Fitting a nanobody to an archaeal nucleotidyltransferase domain

A binder at this site had to cover exposed hydrophobic side chains while accommodating an acidic patch, nearby positive charges and backbone groups that need hydrogen-bond partners once water is displaced. The surface belongs to an archaeal nucleotidyltransferase domain-containing protein, and the binder was a nanobody.

Target sequence: MQIIRDTVINEARKEGVKVKDIILFGSRARGDYKEDSDWDLLIVVGSSPDRESVRRLQYRIYRALSRNRIYCDIIVVSEEYYVKYKNIVGTIAYYAHQEGKRVE

Starting nanobody: EVQLVESGGGVVQPGGSLRLSCAASGFTLSDYLMYWYRQAAGIERELIATIYGRNKTYYVDSVKGRFTISRDNSENTMYLQMNSLRAEDTGLYYCARVDVLRGEPDYWGQGTLVTVSS

Predicted starting complex, target first:
Amino acid sequence: MQIIRDTVINEARKEGVKVKDIILFGSRARGDYKEDSDWDLLIVVGSSPDRESVRRLQYRIYRALSRNRIYCDIIVVSEEYYVKYKNIVGTIAYYAHQEGKRVE
Amino acid sequence: EVQLVESGGGVVQPGGSLRLSCAASGFTLSDYLMYWYRQAAGIERELIATIYGRNKTYYVDSVKGRFTISRDNSENTMYLQMNSLRAEDTGLYYCARVDVLRGEPDYWGQGTLVTVSS
């Protein structure tokens, strides 16, 4: 969890992206994971970064964590999206809100 | 130009199956969060299935266990396999690309009609 947090914050700083929250969800948050299960990360960002910056950020985090054998599916969402959709069943925000654990 | 084209709808008996397709052009489908919606007679669309990342999927309870969303990246096409169809599944089915940074779907297909009747 510390490696994940530090990596996300460091790479976001390099891209000028403001991280509001990091939420682990999926099997790793539920506790029903297998050893080879991916880590599902929702990164809530402010300052409406452009899509290219988000794509670069996702790639850089994936690469940095994979060096530590942590294999992640990374979704970057705006704070506006997260707040709007966290109570709407079927959305990524909903499942992150329901079962997610903040990465501190 | 971004386009989404749904196909595969039709008339089917209760208990039957259909496979819907959503062909994407103008963008790489696997780079985006993608949804299937349906709209019964009325004015409200209902989100029913989500796919993201490396085939992570989510479903609303009304379709869980009966519908399967999937993706073929070589064909840039998303699918919805619908099994054990019921009359209440009748409606117009849409795929949508989601702009999660702005909080809403930004492109929709035209829809494909599914009718479940005897």

All structures and the effects of every swap were inferred from computer predictions, not measured. Numbering runs sequentially along each chain, without an antibody scheme.

In the starting model, the nanobody's CDR2 loop laid Y52 against target F25, I75 and I92, and paired R54 with target D38. In CDR3, V100 and L101 bonded through their backbones to target S78. Each round edited the parent sequence, meaning the best design so far, and every swap was in the nanobody.

Round 1 tried R54→Y/Y58→F/Y59→N/D99→S and gave a poorer predicted binder. R54 and D99 had formed salt bridges to target D38 and R51, which their neutral replacements could not do, and position 59 lost its backbone hydrogen bond to target Y95. A new bridge from E104 to target K84 apparently did not compensate.

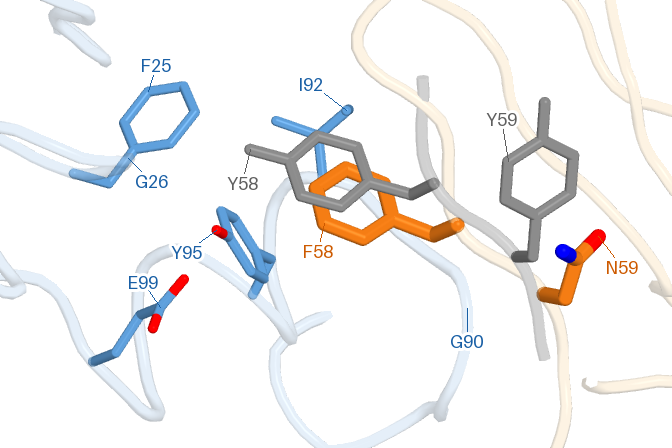
Y58→F/Y59→N near target I92 and Y95, with old side chains gray, new ones orange and target residues blue. Dashes in these pictures mark polar contacts in a single prediction; a bond that most other predictions lack is treated as absent in the text.

With R54→K/Y58→F/V100→T/R102→L in round 2, the modelled interface held level, so the parent sequence stayed. Lysine preserved the positive charge facing target D38, and F58 still lay against target I92 and Y95. T100 exchanged backbone bonds to target S78 for a hydrogen bond to the backbone of target V76, perhaps an even trade.

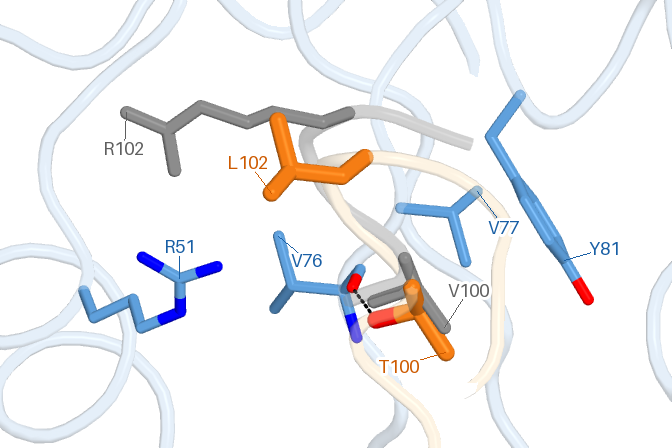
V100→T/R102→L beside target V76, V77 and Y81.

Round 3, V100→P/L101→V, left predicted binding about the same and was not kept. Proline has no backbone NH to donate, and position 100 lost its bonds to target S78. V101 may have made up for that by pairing with the S78 backbone and reaching target S48 and P49.

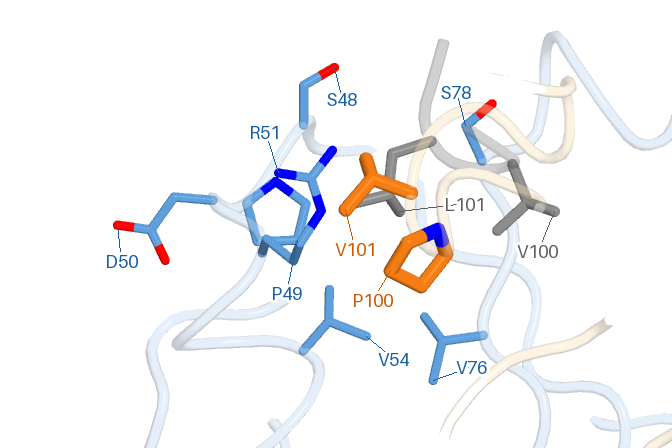
V100→P/L101→V among target S48, P49, V54 and S78.

In round 4, Y52→L/K56→Y/Y59→W/D99→W made the modelled interface deteriorate sharply. The nanobody could not be placed reliably, leaving its new contacts unknown. Losing both the Y52 ring and D99's charge pair with target R51 was a plausible cause.

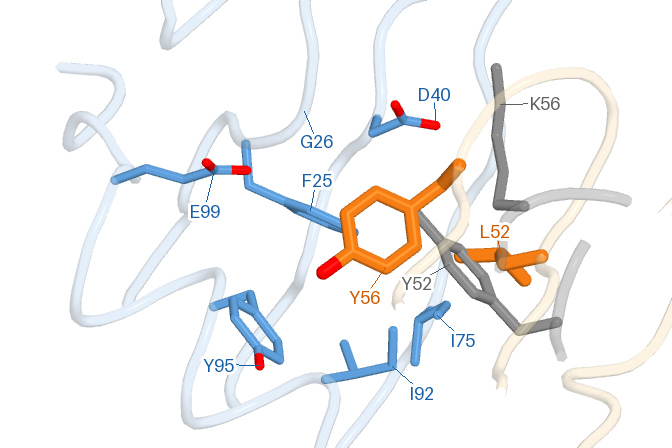
Y52→L/K56→Y with target F25, D40 and I75.

Round 5 brought T50→H/Y58→L/L101→Q/G103→F, a much poorer predicted binder with no trustworthy docked structure. Small T50 and G103 had bonded to target G90 and Y85 respectively, so rings there may have been too bulky.

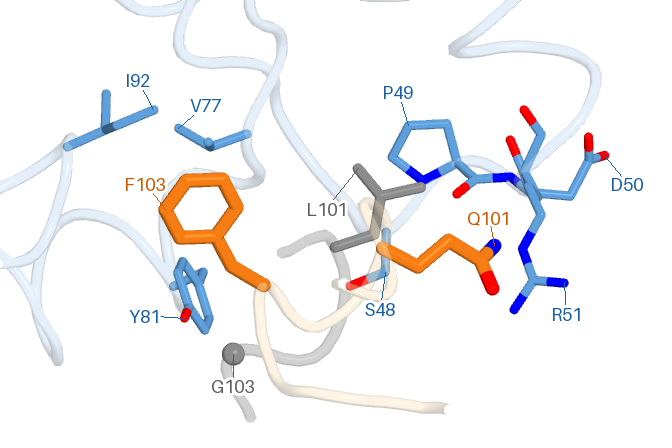
L101→Q/G103→F with target P49, R51 and Y81.

The modelled interface deteriorated with Y52→L/R54→D/Y58→I/L101→Y in round 6. Its geometry was too uncertain to read, but the Y52 ring was gone again, and aspartate would be expected to repel target D38, which arginine had attracted.

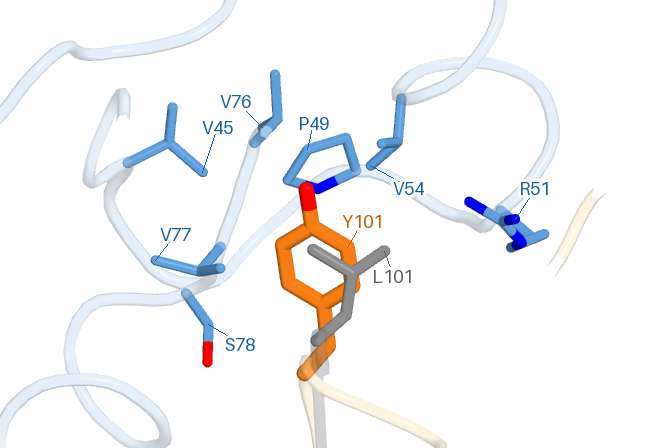
L101→Y with target P49, V54 and S78.

Round 7 combined G53→N/R54→W/Y58→F/V98→F and produced a poorer predicted binder. W54 rested along target D73, I74 and I75, while F98 met target Y81 and Y85. The extra packing seemingly did not repay the loss of R54's salt bridge and G103's bond to target Y85.

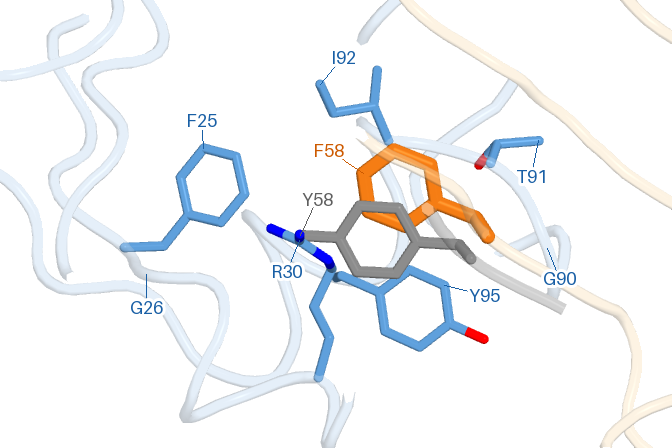
Y58→F near target R30, G90, I92 and Y95.

After T50→S/R54→Q/K56→N/Y59→M in round 8, predicted binding was essentially unchanged, and the parent sequence stood. Serine retained threonine's hydroxyl and its bond to target G90, and M59 kept the backbone bond to target Y95. Q54 let go of target D38 and D73, a loss possibly offset by N56 bonding to D73.

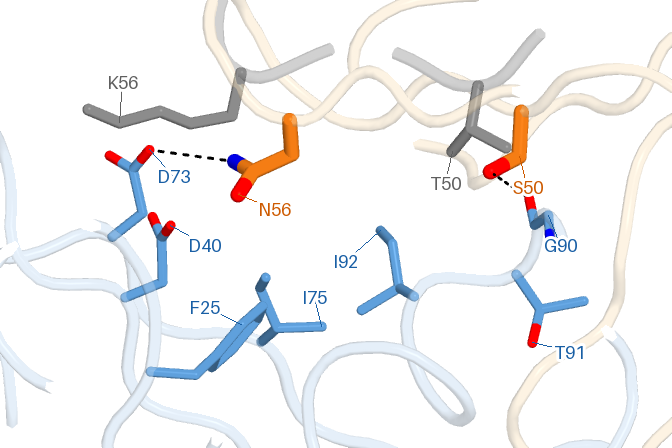
T50→S/K56→N near target D73, G90 and I92.

Round 9 tested Y35→S/Y58→L/V98→S/L101→W, a comparable predicted binder that was not carried forward. The nanobody shifted, losing hydrogen bonds from positions 35, 50 and 100. Meanwhile W101 added packing against target R51, Y52 reached target D40, and K56 bonded to the backbone of target W39, which may have balanced the losses.

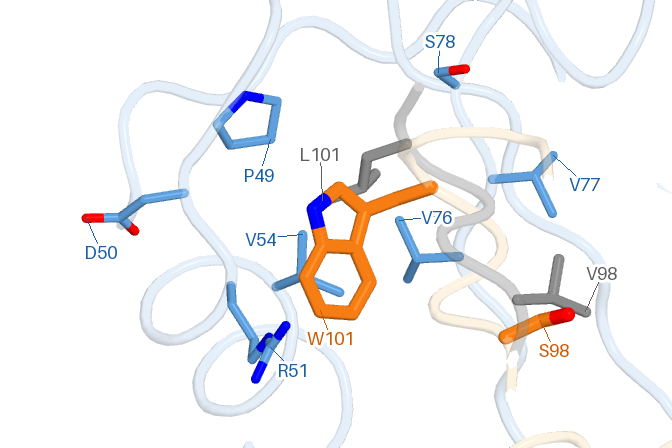
V98→S/L101→W near target R51, V54 and S78.

Y52→N/R54→L, in round 10, gave a far poorer predicted binder. No dependable arrangement emerged, but the chemistry suggested a double mismatch: a small polar group where tyrosine had covered hydrophobic surface, and a hydrocarbon where arginine had met an acid.

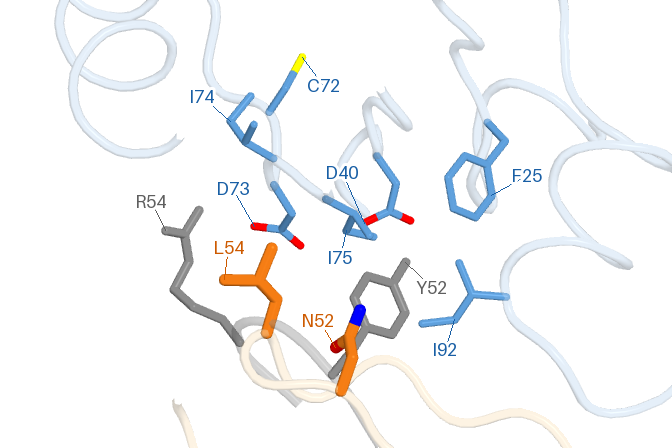
Y52→N/R54→L with target F25, D73 and I75.

Round 11 introduced Y32→I/L33→V/Y35→F/R102→N, and the modelled interface neither improved nor deteriorated, leaving the parent sequence in place. V33 still reached target I92, while F35, lacking a hydroxyl, lost the bond to target Y81. V100 also loosened its hold, perhaps offset by a salt bridge from E104 to target K84.

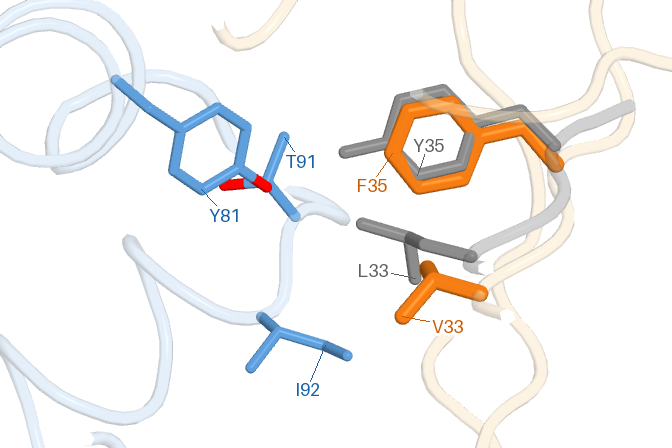
L33→V/Y35→F beside target Y81, T91 and I92.

With Y52→P/G103→E in round 12, the modelled interface deteriorated badly, and no binding position could be trusted. Proline removed the aromatic ring and may have distorted CDR2, while glutamate may have been unwelcome near target E80.

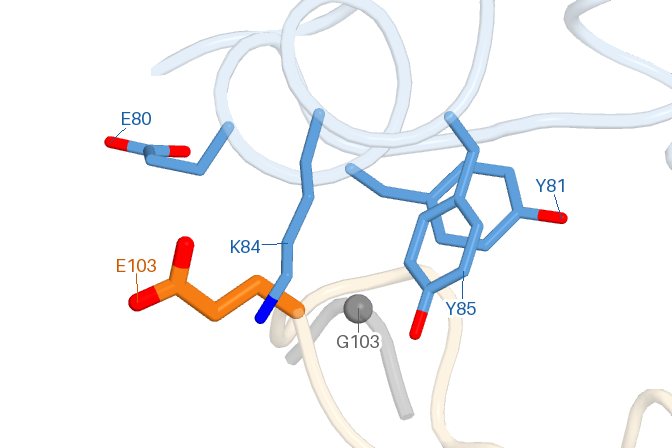
G103→E with target E80, Y81, K84 and Y85.

Round 13 tried Y58→V/G103→A and yielded a better predicted binder, which became the parent sequence. V58 sat against target G90 and Y95, where tyrosine had touched I92 and Y95. Alanine's methyl group added packing against target E80 and Y81, its backbone bond moved from target Y85 to K84, and E104 formed a salt bridge with that lysine. A snugger CDR3 was one possible explanation, though neither swap was tested alone.

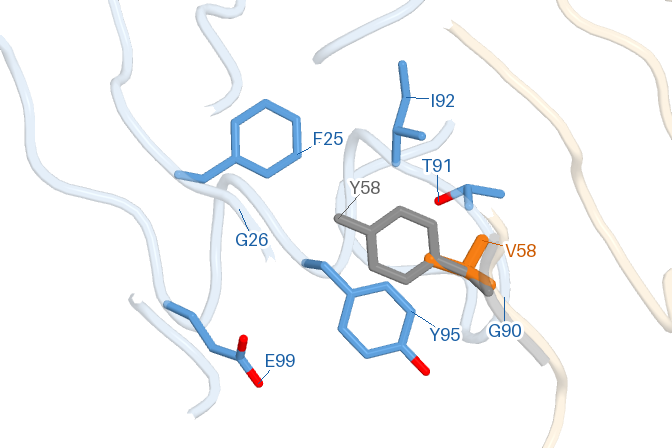
Y58→V near target G90, I92 and Y95.

In round 14, N55→G/V100→T/L101→I/E104→R improved the modelled interface, and all four swaps entered the parent sequence. Threonine, shaped like valine but bearing a hydroxyl, added a bond to the backbone of target V76, this time keeping the bonds to target S78. I101 traded packing on target R51 for S48, P49 and S78 while still touching V54. These gains may have outweighed the lost salt bridge from position 104 to target K84. Position 55 made no lasting contact before or after.

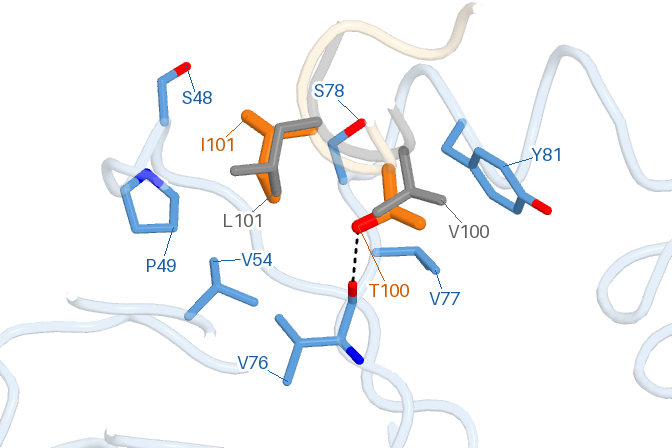
V100→T/L101→I among target P49, V54, V76 and S78.

Round 15, G53→R/A103→V, gave a much poorer predicted binder. R53 gained a bond to the backbone of target I74, but neighbouring Y52 lost its packing on target F25 and a hydrogen bond to target D40. V103 no longer lay against target Y81, and Y35 lost its packing on target Y85. Either larger side chain could have unsettled the fit.

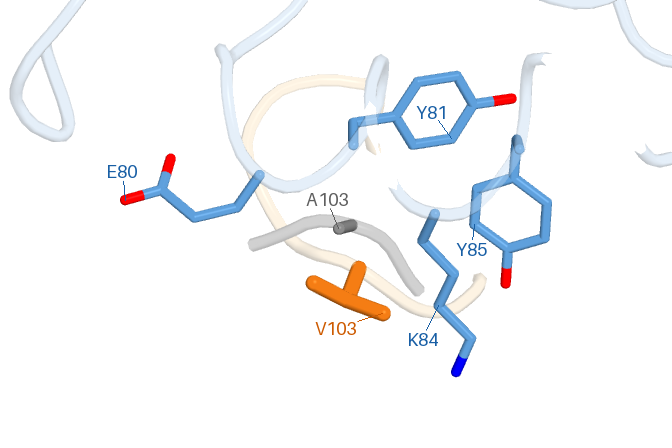
A103→V beside target E80, Y81, K84 and Y85.

The modelled interface deteriorated under L29→F/V58→F in round 16. Position 29 had no stable contact in either form. F58 added target F25 and I92 to valine's contacts, yet Y52 again lost F25 and its bond to target D40, suggesting that the two rings competed for space in this parent sequence.

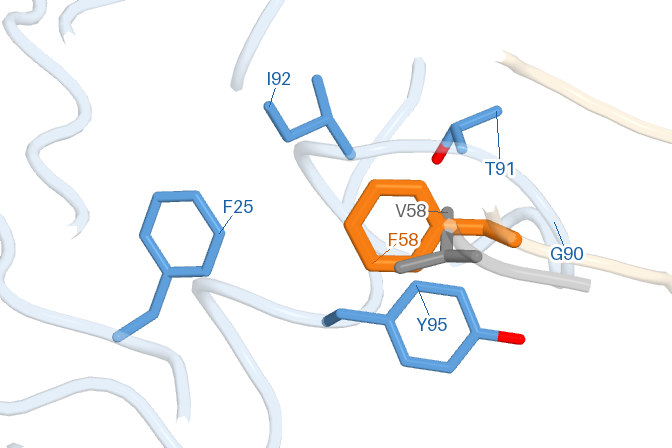
V58→F near target F25, G90, I92 and Y95.

Round 17 made Y32→E/L33→F/G53→H/T100→K, a far poorer predicted binder. The new contacts looked attractive and did not explain this: E32 formed salt bridges with target R51 and R55, F33 covered more hydrophobic surface, H53 bonded to target I74, and K100 reached target Q58. The cost may have lain in CDR2, where Y52 lost packing on target F25 and D40, and R54 lost its backbone bond to target D73.

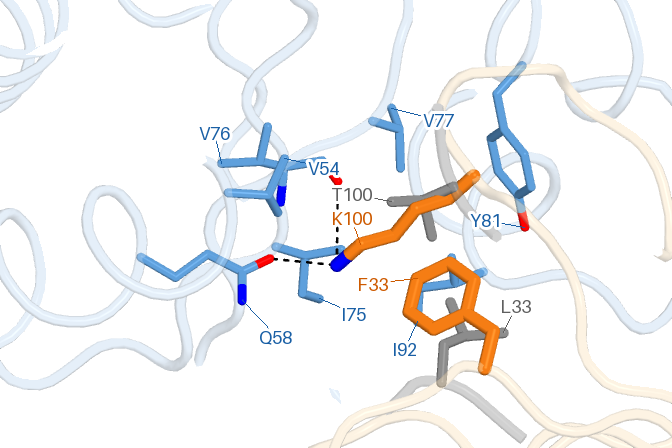
L33→F/T100→K among target Q58, I75, V77 and Y81.

Following V58→L/T100→W in round 18, the modelled interface deteriorated severely, with no reliable placement of the nanobody. Leucine at 58 had been tolerated in round 9, albeit in another background, so the likelier problem was tryptophan crowding the spot where threonine had fitted against target V76, V77 and S78.

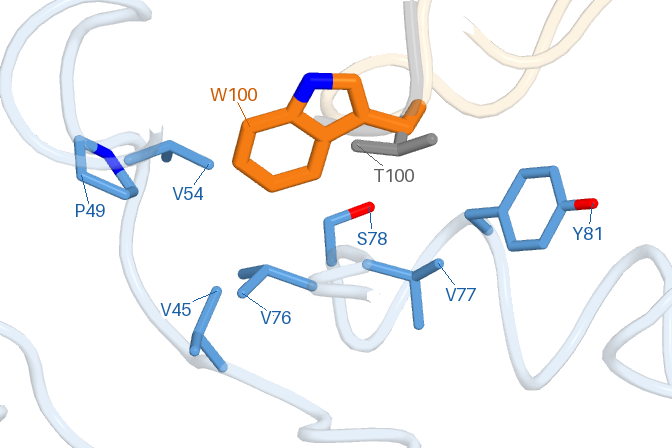
T100→W with target V76, V77, S78 and Y81.

The best design overall came from round 14 and carried N55→G/Y58→V/V100→T/L101→I/G103→A/E104→R. It was a far better predicted binder than the starting nanobody, although confidence in its modelled interface was only moderate.

Final sequence: EVQLVESGGGVVQPGGSLRLSCAASGFTLSDYLMYWYRQAAGIERELIATIYGRGKTVYVDSVKGRFTISRDNSENTMYLQMNSLRAEDTGLYYCARVDTIRARPDYWGQGTLVTVSS

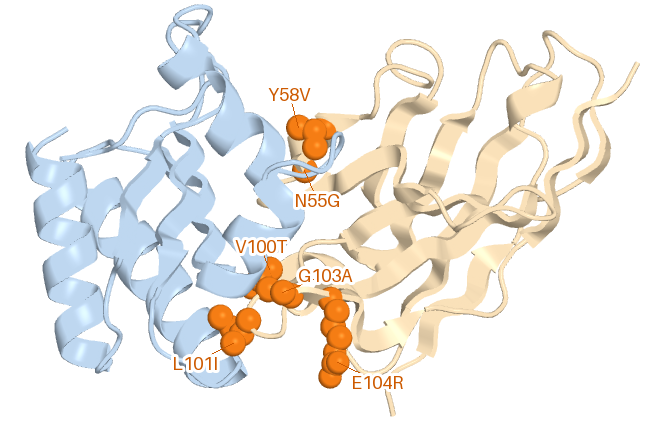
The final complex, with the target pale blue, the nanobody pale orange and side chains that differ from the start as orange spheres.

Because swaps always came in groups, the preferences at single positions were inferences. In CDR2, the predictions favored tyrosine at 52, covering target F25, I75 and I92, with glycine beside it at 53. Every design that replaced either fared worse. They also favored positive side chains facing the acidic patch: in the final model, R54 and K56 between them formed salt bridges with target D38, D40 and D73, although neutral polar replacements were once tolerated. Compact valine at 58 suited the surface around target G90 and Y95.

In CDR3, the predictions favored a close fit along target V76 to S78, with small, hydroxyl-bearing threonine at 100, branched hydrophobic isoleucine at 101 and their backbone hydrogen bonds intact, plus alanine at 103 against target E80 and Y81. They disfavored designs with large residues at 100, anything bigger than alanine at 103, or acidic or hydrophobic residues at 54, as well as those that gained contacts at the expense of Y52.